# Side-chain replacements in a minibinder for isopentenyl-diphosphate delta-isomerase

The target is a bacterial isopentenyl-diphosphate delta-isomerase, an enzyme that interconverts the two five-carbon building blocks of isoprenoids. The site centers on an exposed β-strand and the loop leading into it.

Target sequence: MTESVILVDGQDNMTGTMEKMEAHRLGVLHRAFSVFIFNKKGQLLLQQRAFDKYHSGGKWTNTCCSHPNPGEETLEAAHRRLNEEMGMECTLRYAFNFIYRAGFEDGLSEHEFDHVFWGISADNPVPEPKEVAAFKFMSMDDLAADIESNPARYTEWLKICFDRVIEVHEQLF

Starting binder, 66 residues: RLSAFEIADRAQGLTLEELLALIRDNGYEILLVRKVRDRRDPGERSAQIYFYDPEADDLNFLRHRQ

A model of the two together, with the target as the first chain:
């Protein structure tokens, strides 16, 4: 089974498509998204990535991260993957975007134009066991302290964008 | 007491019964234990464990395989 990602330039204009693993082997810039779901108390829903994920297995990260399929709008993909990974449906709002690079073991790297969305939900997730090993709700203060104390526990993209997510959270709570 | 992260790290080496005891012994409240089968490995059993931290007022979950 082959998954493809949308290749983009620095302005998020589509330049082509590429098989997902090849894009990560070559480190080419492609479209992605990150979802941050808060509960009514303002706690962030974190997931632990399944240990057999192609990279960053067993690391903790924001609620959901993935890629739109070719021809799929990014918000549409974010709703789809939130449901597939975490069993949740939630109104998503756009927060910001950023470009990042990160290297991983096995010669893989990420170079992503990452679109960040947030939502607030009173529902508890029903995680997909093939993709998610654990979840935790956590206050932003406790998370900030834990990222500082245990940075290796968390994915690179979460650490890179975290301060901006704090700013979003402060507008909401 | 052990954090939910530390409990998840230790879960790999425990039986389900030992894991549930560890969760309770560290002051967490077990809300639900759901036993499931993995269709890709029909002989494997796993459990989904929802537990609450009354000190942090947060919900936690982990999956345990036997």
């Amino acid at each position: 089974m082959t998954e493809s990602v949308i290749l983009v330039d620095g302005q998020d204009n589509m330049t082509g498509t590429m098989e997902k693993m090849e894009a990560h082997r070559l480190g080419v810039l492609h479209r992605a998204f990150s979802v941050f779901i808060f509960n009514k108390k303002g706690q962030l829903l974190l997931q632990q990535r399944a240990f057999d994920k192609y990279h960053s297995g067993g690391k903790w990260t924001n609620t959901c991260c993935s890629h739109p399929n070719p021809g799929e709008e990014t918000l549409e993909a974010a709703h789809r993957r939130l449901n597939e990974e975490m069993g949740m449906e939630c109104t998503l709002r756009y927060a910001f975007n950023f470009i990042y690079r990160a290297g991983f073991e096995d010669g893989l790297s990420e170079h992503e134009f990452d679109h960040v969305f947030w939502g607030i939900s009173a529902d508890n997730p029903v995680p997909e066991p093939k993709e998610v090993a654990a979840f935790k709700f956590m206050s932003m203060d406790d998370l900030a302290a834990d990222i500082e104390s245990n940075p290796a526990r968390y994915t690179e993209w979460l650490k890179i964008c975290f301060d901006r997510v704090i700013e979003v959270h402060e507008q909401l709570f | 007491r052990l954090s939910a992260f530390e409990i998840a790290d230790r879960a790999q080496g425990l039986t389900l019964e030992e894991l549930l005891a560890l969760i309770r012994d560290n002051g967490y409240e077990i809300l639900l234990v759901r036993k499931v089968r993995d269709r890709r490995d029909p002989g494997e059993r796993s459990a989904q464990i929802y537990f609450y931290d009354p000190e942090a007022d947060d919900l936690n979950f982990l999956r345990h395989r036997q």

All structures and binding changes here come from computation, not measurement. Each mutant is built from and compared with the parent, the best design so far, which gives way only to a mutant that ranks higher.

## Q12I and D58A

Binder Q12, in a loop, grazes target F51, while D58, in strand 3, forms a salt bridge with target K136 and rests against F137. Adding Q12I and D58A should make binding weaker. I12 settles against target F51 and A58 still meets F137, but the salt bridge is gone. That loss is a plausible cause, though neither replacement is tested alone.

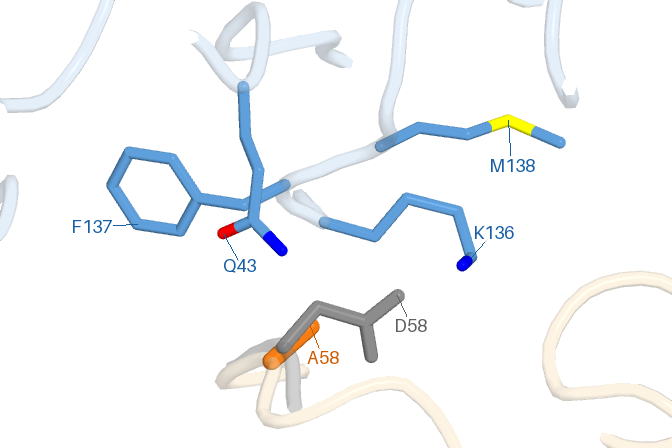
D58A near target K136 and F137, with the old side chain gray, the new one orange and target residues blue. Throughout, dashed lines are the polar contacts of just the one model drawn; the text goes by what most predictions agree on, which may be fewer bonds.

## R63A

Binder R63, in strand 3, lies against target P129, hydrogen-bonds to its backbone and pairs backbone to backbone with A133. For the binder carrying R63A, predicted association is strongly favored over the parent's. Alanine keeps the pairing, while binder Y50 gains a hydrogen bond to the target's P125 backbone and Q12 meets target F51. Removing a bulky side chain may let the binder seat better. This mutant becomes the parent.

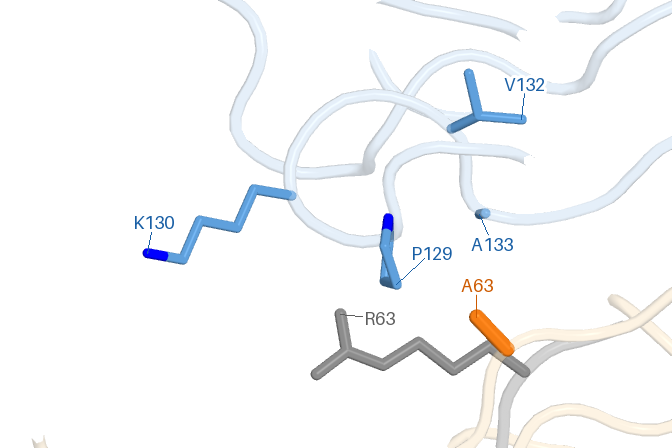
R63A beside target P129 and A133.

## F61V

Binder F61, in strand 3, contacts target P127, A134 and F135. With F61V in place, the binder is predicted to fall far short of the parent. Valine retains packing and backbone pairing with target F135 but loses the other two neighbors, suggesting that it is too short to cover this patch.

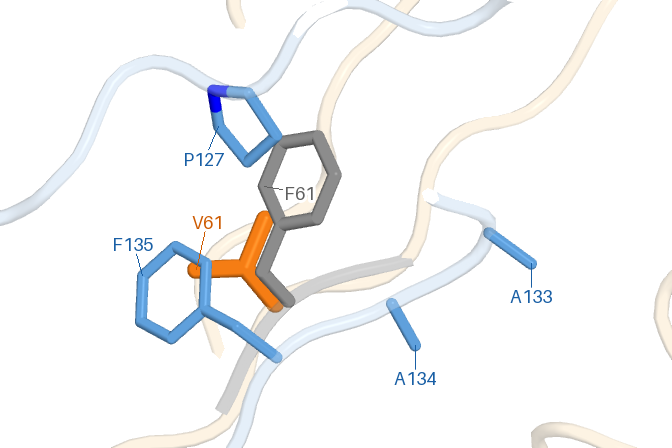
F61V among target P127, A134 and F135.

## Y50V

From strand 2, binder Y50 leans on target F135 and hydrogen-bonds to the P125 backbone. Introducing Y50V should make binding much weaker. Valine makes no lasting contact, and despite new contacts elsewhere, binder D57 loses its bonds to target K41 and Q43. The tyrosine probably helps position the whole sheet.

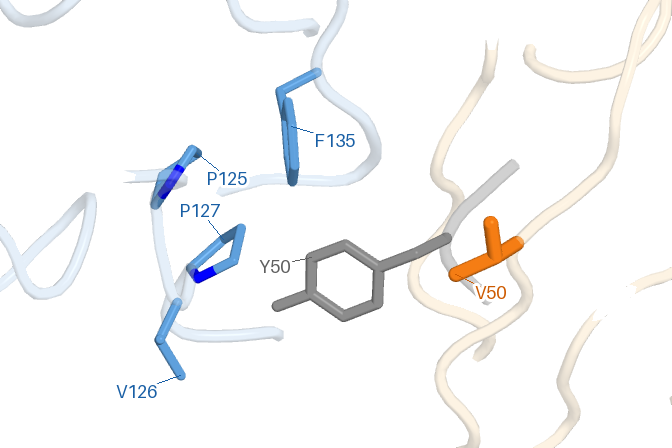
Y50V near target P125 and F135.

## D38T

Binder D38 sits in a loop, just brushing target K130. For the D38T mutant, modelled association is disfavored relative to the parent. Threonine packs against that lysine, and binder Q48 gains a hydrogen bond to the target's P127 backbone. These gains do not explain the decline, though losing a negative charge near lysine may contribute.

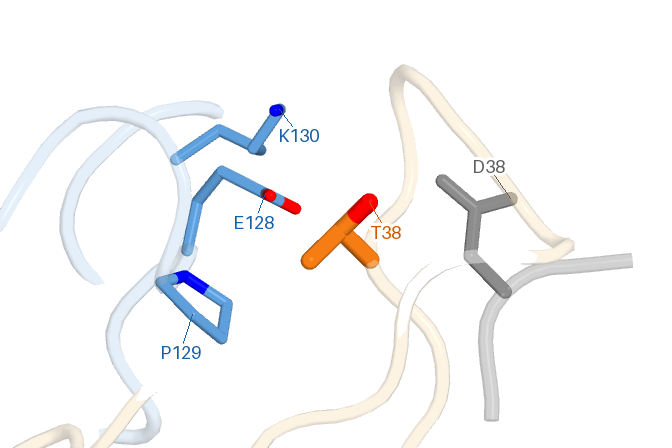
D38T near target E128 and K130, with the old binder overlaid on the new pose.

## D57F

In strand 3, binder D57 makes backbone hydrogen bonds to target K41 and Q43, plus a salt bridge with K41. With D57F, the binder is expected to underperform the parent by a wide margin. Phenylalanine only skims both residues, so an uncharged ring seems a poor substitute at this polar spot.

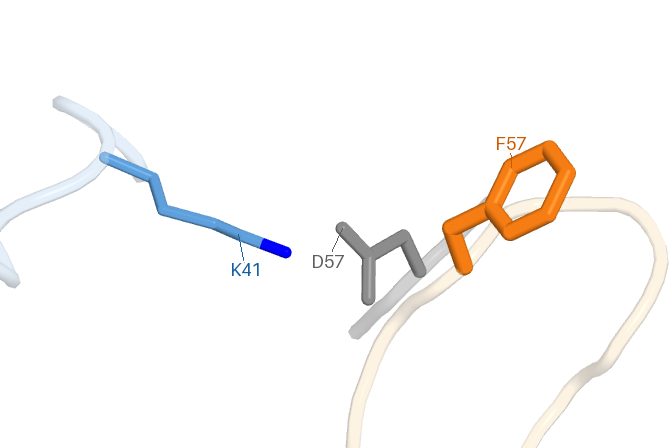
D57F beside target K41.

## Y50M

The parent's Y50 engages both target F135 and the P125 backbone. Replacing it with methionine should weaken binding greatly. M50 touches target N124 instead. Since valine also fares badly, hydrophobicity alone appears insufficient: tyrosine offers a flat ring for packing together with a hydroxyl for hydrogen bonding.

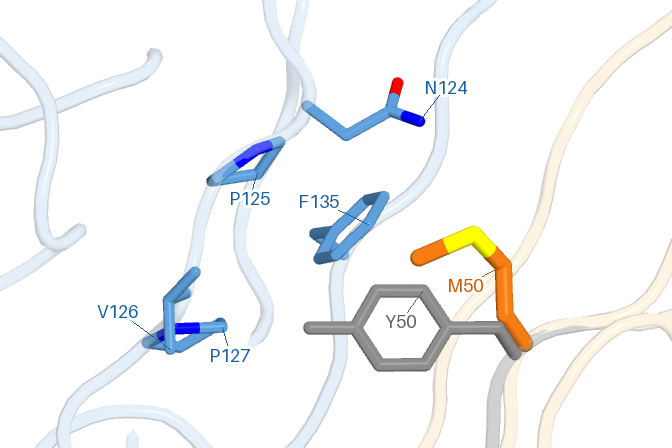
Y50M near target N124, P125 and F135.

## N60H

Binder N60, in strand 3, hydrogen-bonds to target K136. For the binder carrying N60H, computed association is strongly disfavored. The mutant cannot be placed reliably on the target, so its contacts offer no explanation. Histidine may be unable to reproduce the geometry of the smaller amide.

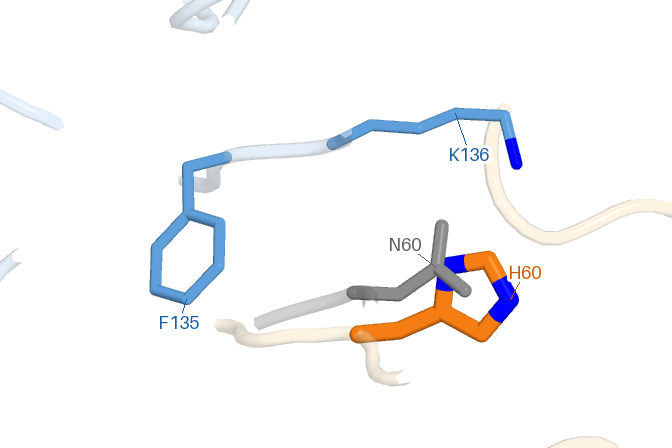
N60H with target F135 and K136.

## R40Q

Binder R40, in a loop, holds its positive charge close to that of target K130. With R40Q in place, the binder is predicted to roughly match the parent, which is retained. Neutral glutamine hardly touches the lysine. Any repulsion removed is probably small, as is common between flexible, water-exposed side chains.

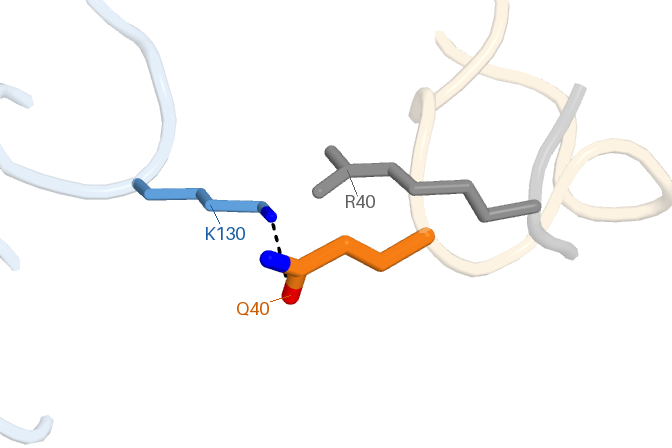
R40Q beside target K130.

## A63Y

The parent's A63 pairs through its backbone with target A133. Adding A63Y should make binding weaker. Tyrosine preserves the pairing and lies against target P129, as arginine did. Both large residues rank below alanine, which suggests that bulk here costs more than its contacts return.

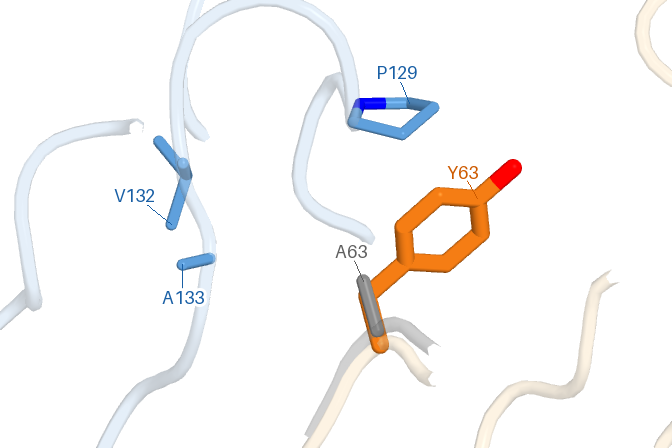
A63Y beside target P129 and A133.

## R40M

Binder R40 still sits near the like charge of target K130. For the R40M mutant, predicted association is on par with the parent's, so arginine stays. Methionine finds no stable partner on the target. As with glutamine, the result implies that this charge matters little in the current pose.

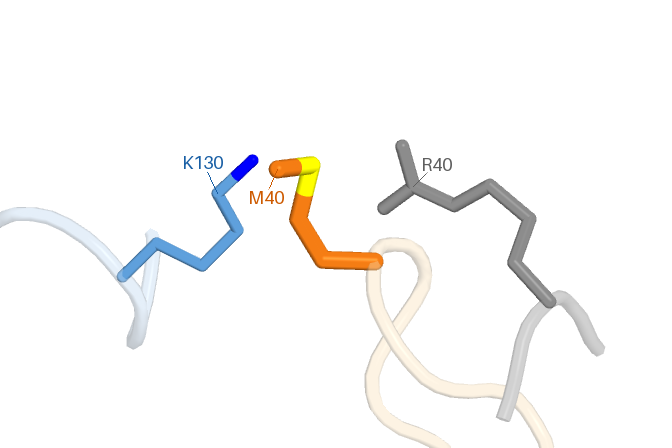
R40M near target K130, with the old binder overlaid on the new pose.

## S46W

Binder S46, in strand 2, has no persistent contact with the target. With S46W, the binder is expected to outbind the parent. Tryptophan rests on target P129, binder D38 gains a salt bridge with target K130, and binder Q48 hydrogen-bonds to the target's P127 backbone. Aromatic rings stack well on proline, and this one may steady the binder against the loop. S46W is carried forward.

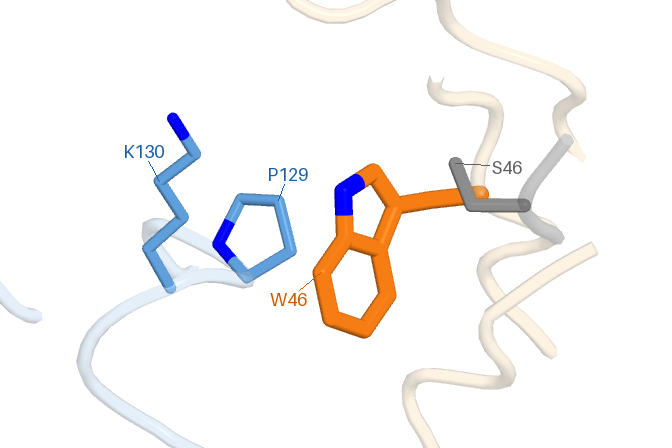
S46W beside target P129 and K130.

## E44T

Binder E44, in a loop, forms a salt bridge with target K130. Introducing E44T should leave binding about the same, and the parent stands. Threonine loses contact with the target. The bridge may be dispensable because it is exposed, or because binder D38 also pairs with that lysine.

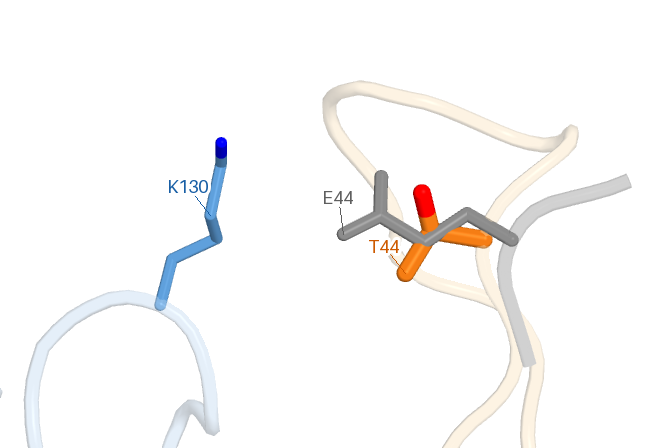
E44T near target K130.

## A4R and L62K

Binder A4, in helix 1, lightly touches target K136, and L62, in strand 3, grazes target A133 and A134. For the binder carrying A4R and L62K, modelled association is heavily disfavored. R4 presses against target W60 and K136, while K62 remains peripheral. Positive charge beside target K136 may be responsible, but the two replacements cannot be separated.

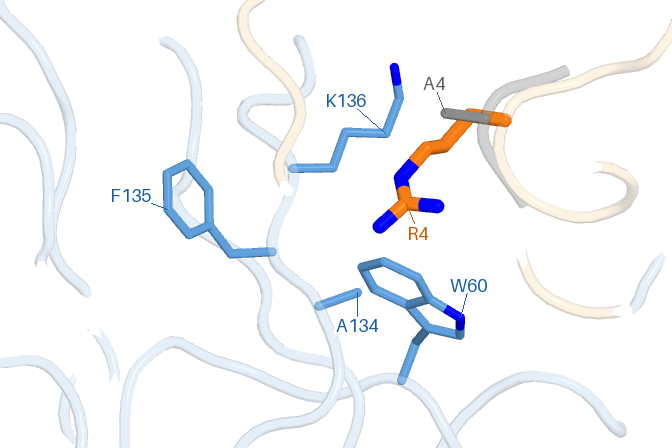
A4R near target W60 and K136.

## F5M

From helix 1, binder F5 contacts target W60, K136, M138 and R153. With F5M in place, predicted binding is about level with the parent, and phenylalanine stays. Methionine trades target M138 for Y154, and binder D9 gains a hydrogen bond to target Q48. This patch seems to accept either large hydrophobic side chain.

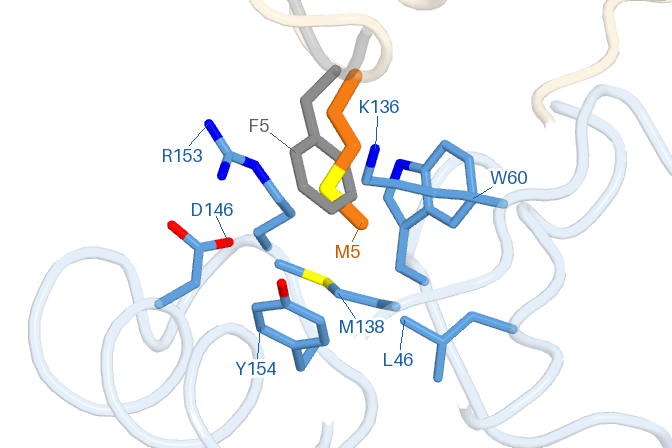
F5M among target W60, K136, M138, R153 and Y154.

## L59Q and L62F

In strand 3, binder L59 contacts target N124, F135 and F137, while L62 skims target A133 and A134. Adding L59Q and L62F should weaken binding. Q59 keeps only its packing and backbone pairing with target F137, F62 meets target A134, and binder Q48 loses its hydrogen bond. A polar amide may suit this aromatic surface poorly, although L62F could share the blame.

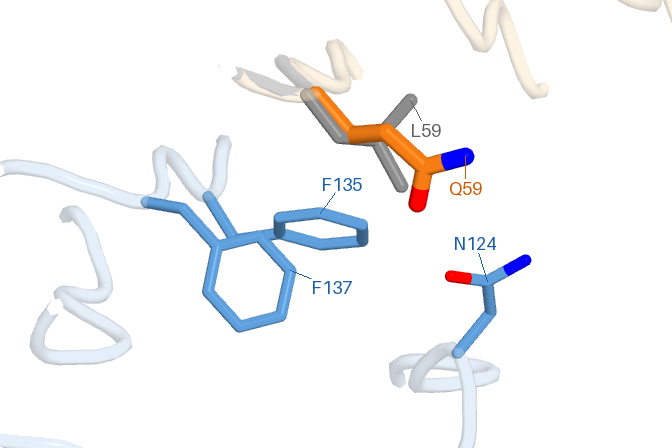
L59Q beside target N124, F135 and F137.

## N60W

The parent's N60 hydrogen-bonds to target K136. For the N60W mutant, computed association is far less favorable. The new ring packs against target W60 and K136, but the hydrogen bond disappears. Some contacts form elsewhere, while binder D38, Y50 and D57 each lose a bond. The bulk probably shifts the binder, in keeping with the poor result for histidine.

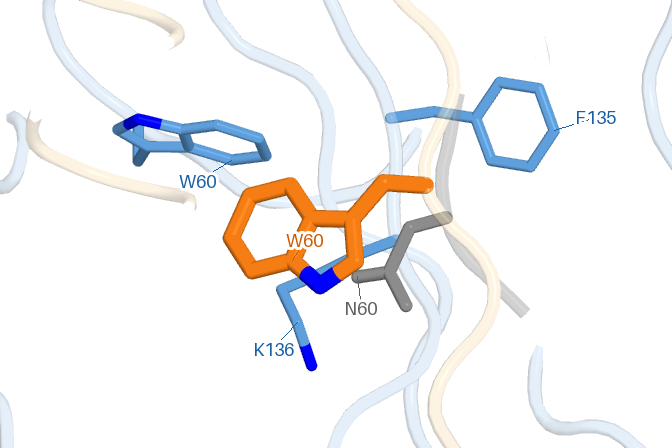
Binder replacement N60W near target W60 and K136.

## D38S and F61Y

Binder D38 forms a salt bridge with target K130, and F61 covers target P127, A134 and F135. With D38S and F61Y in place, the binder is predicted to outbind the parent, and both are kept. Y61 preserves the ring's contacts, and S38 hydrogen-bonds to target E128. Binder R39 gains hydrogen bonds to target E84 and E128, although R40 nears the like charge of target R81. A rearranged loop may explain the gain, but neither replacement can be credited alone.

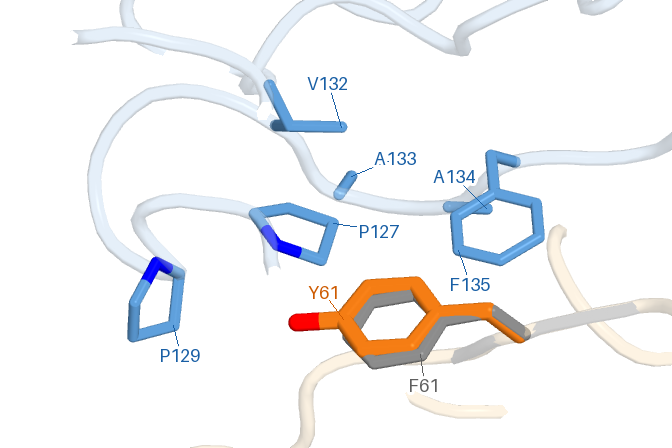
F61Y among target P127, A134 and F135.

## The binder with D38S, S46W, F61Y and R63A

The best design carries these four replacements, and its predicted binding is far better than that of the start.

Final sequence: RLSAFEIADRAQGLTLEELLALIRDNGYEILLVRKVRSRRDPGERWAQIYFYDPEADDLNYLAHRQ

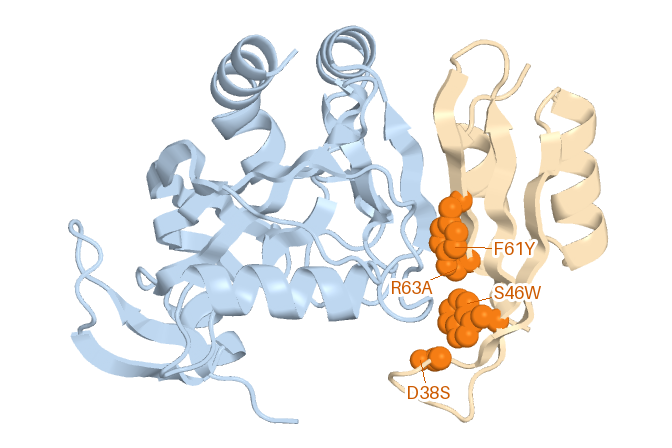
The final complex, with the target pale blue, the binder pale orange and side chains that differ from the start as orange spheres.

## What this target wants from a binder

The predictions favor a binder strand whose positions 59, 61 and 63 pair with the backbone of target F137, F135 and A133. The preferred side chains are leucine at 59, an aromatic ring at 61 and a small residue at 63. From the neighboring strand, tyrosine at 50 links target F135 to the P125 backbone, and tryptophan at 46 covers target P129.

Around this core, the models favor compact polar residues: aspartate at 57 for target K41, and asparagine at 60 and probably aspartate at 58 for target K136. Binder position 5 accepts phenylalanine or methionine, and loop positions 40 and 44 tolerate losing their charge.

The predictions argue against bulk at 60 or 63, removing the ring at 50 or 61, a hydrophobic ring at 57 and, less certainly, added positive charge near target K136. Extra contacts alone are a poor guide, since several mutants gain them and still rank lower.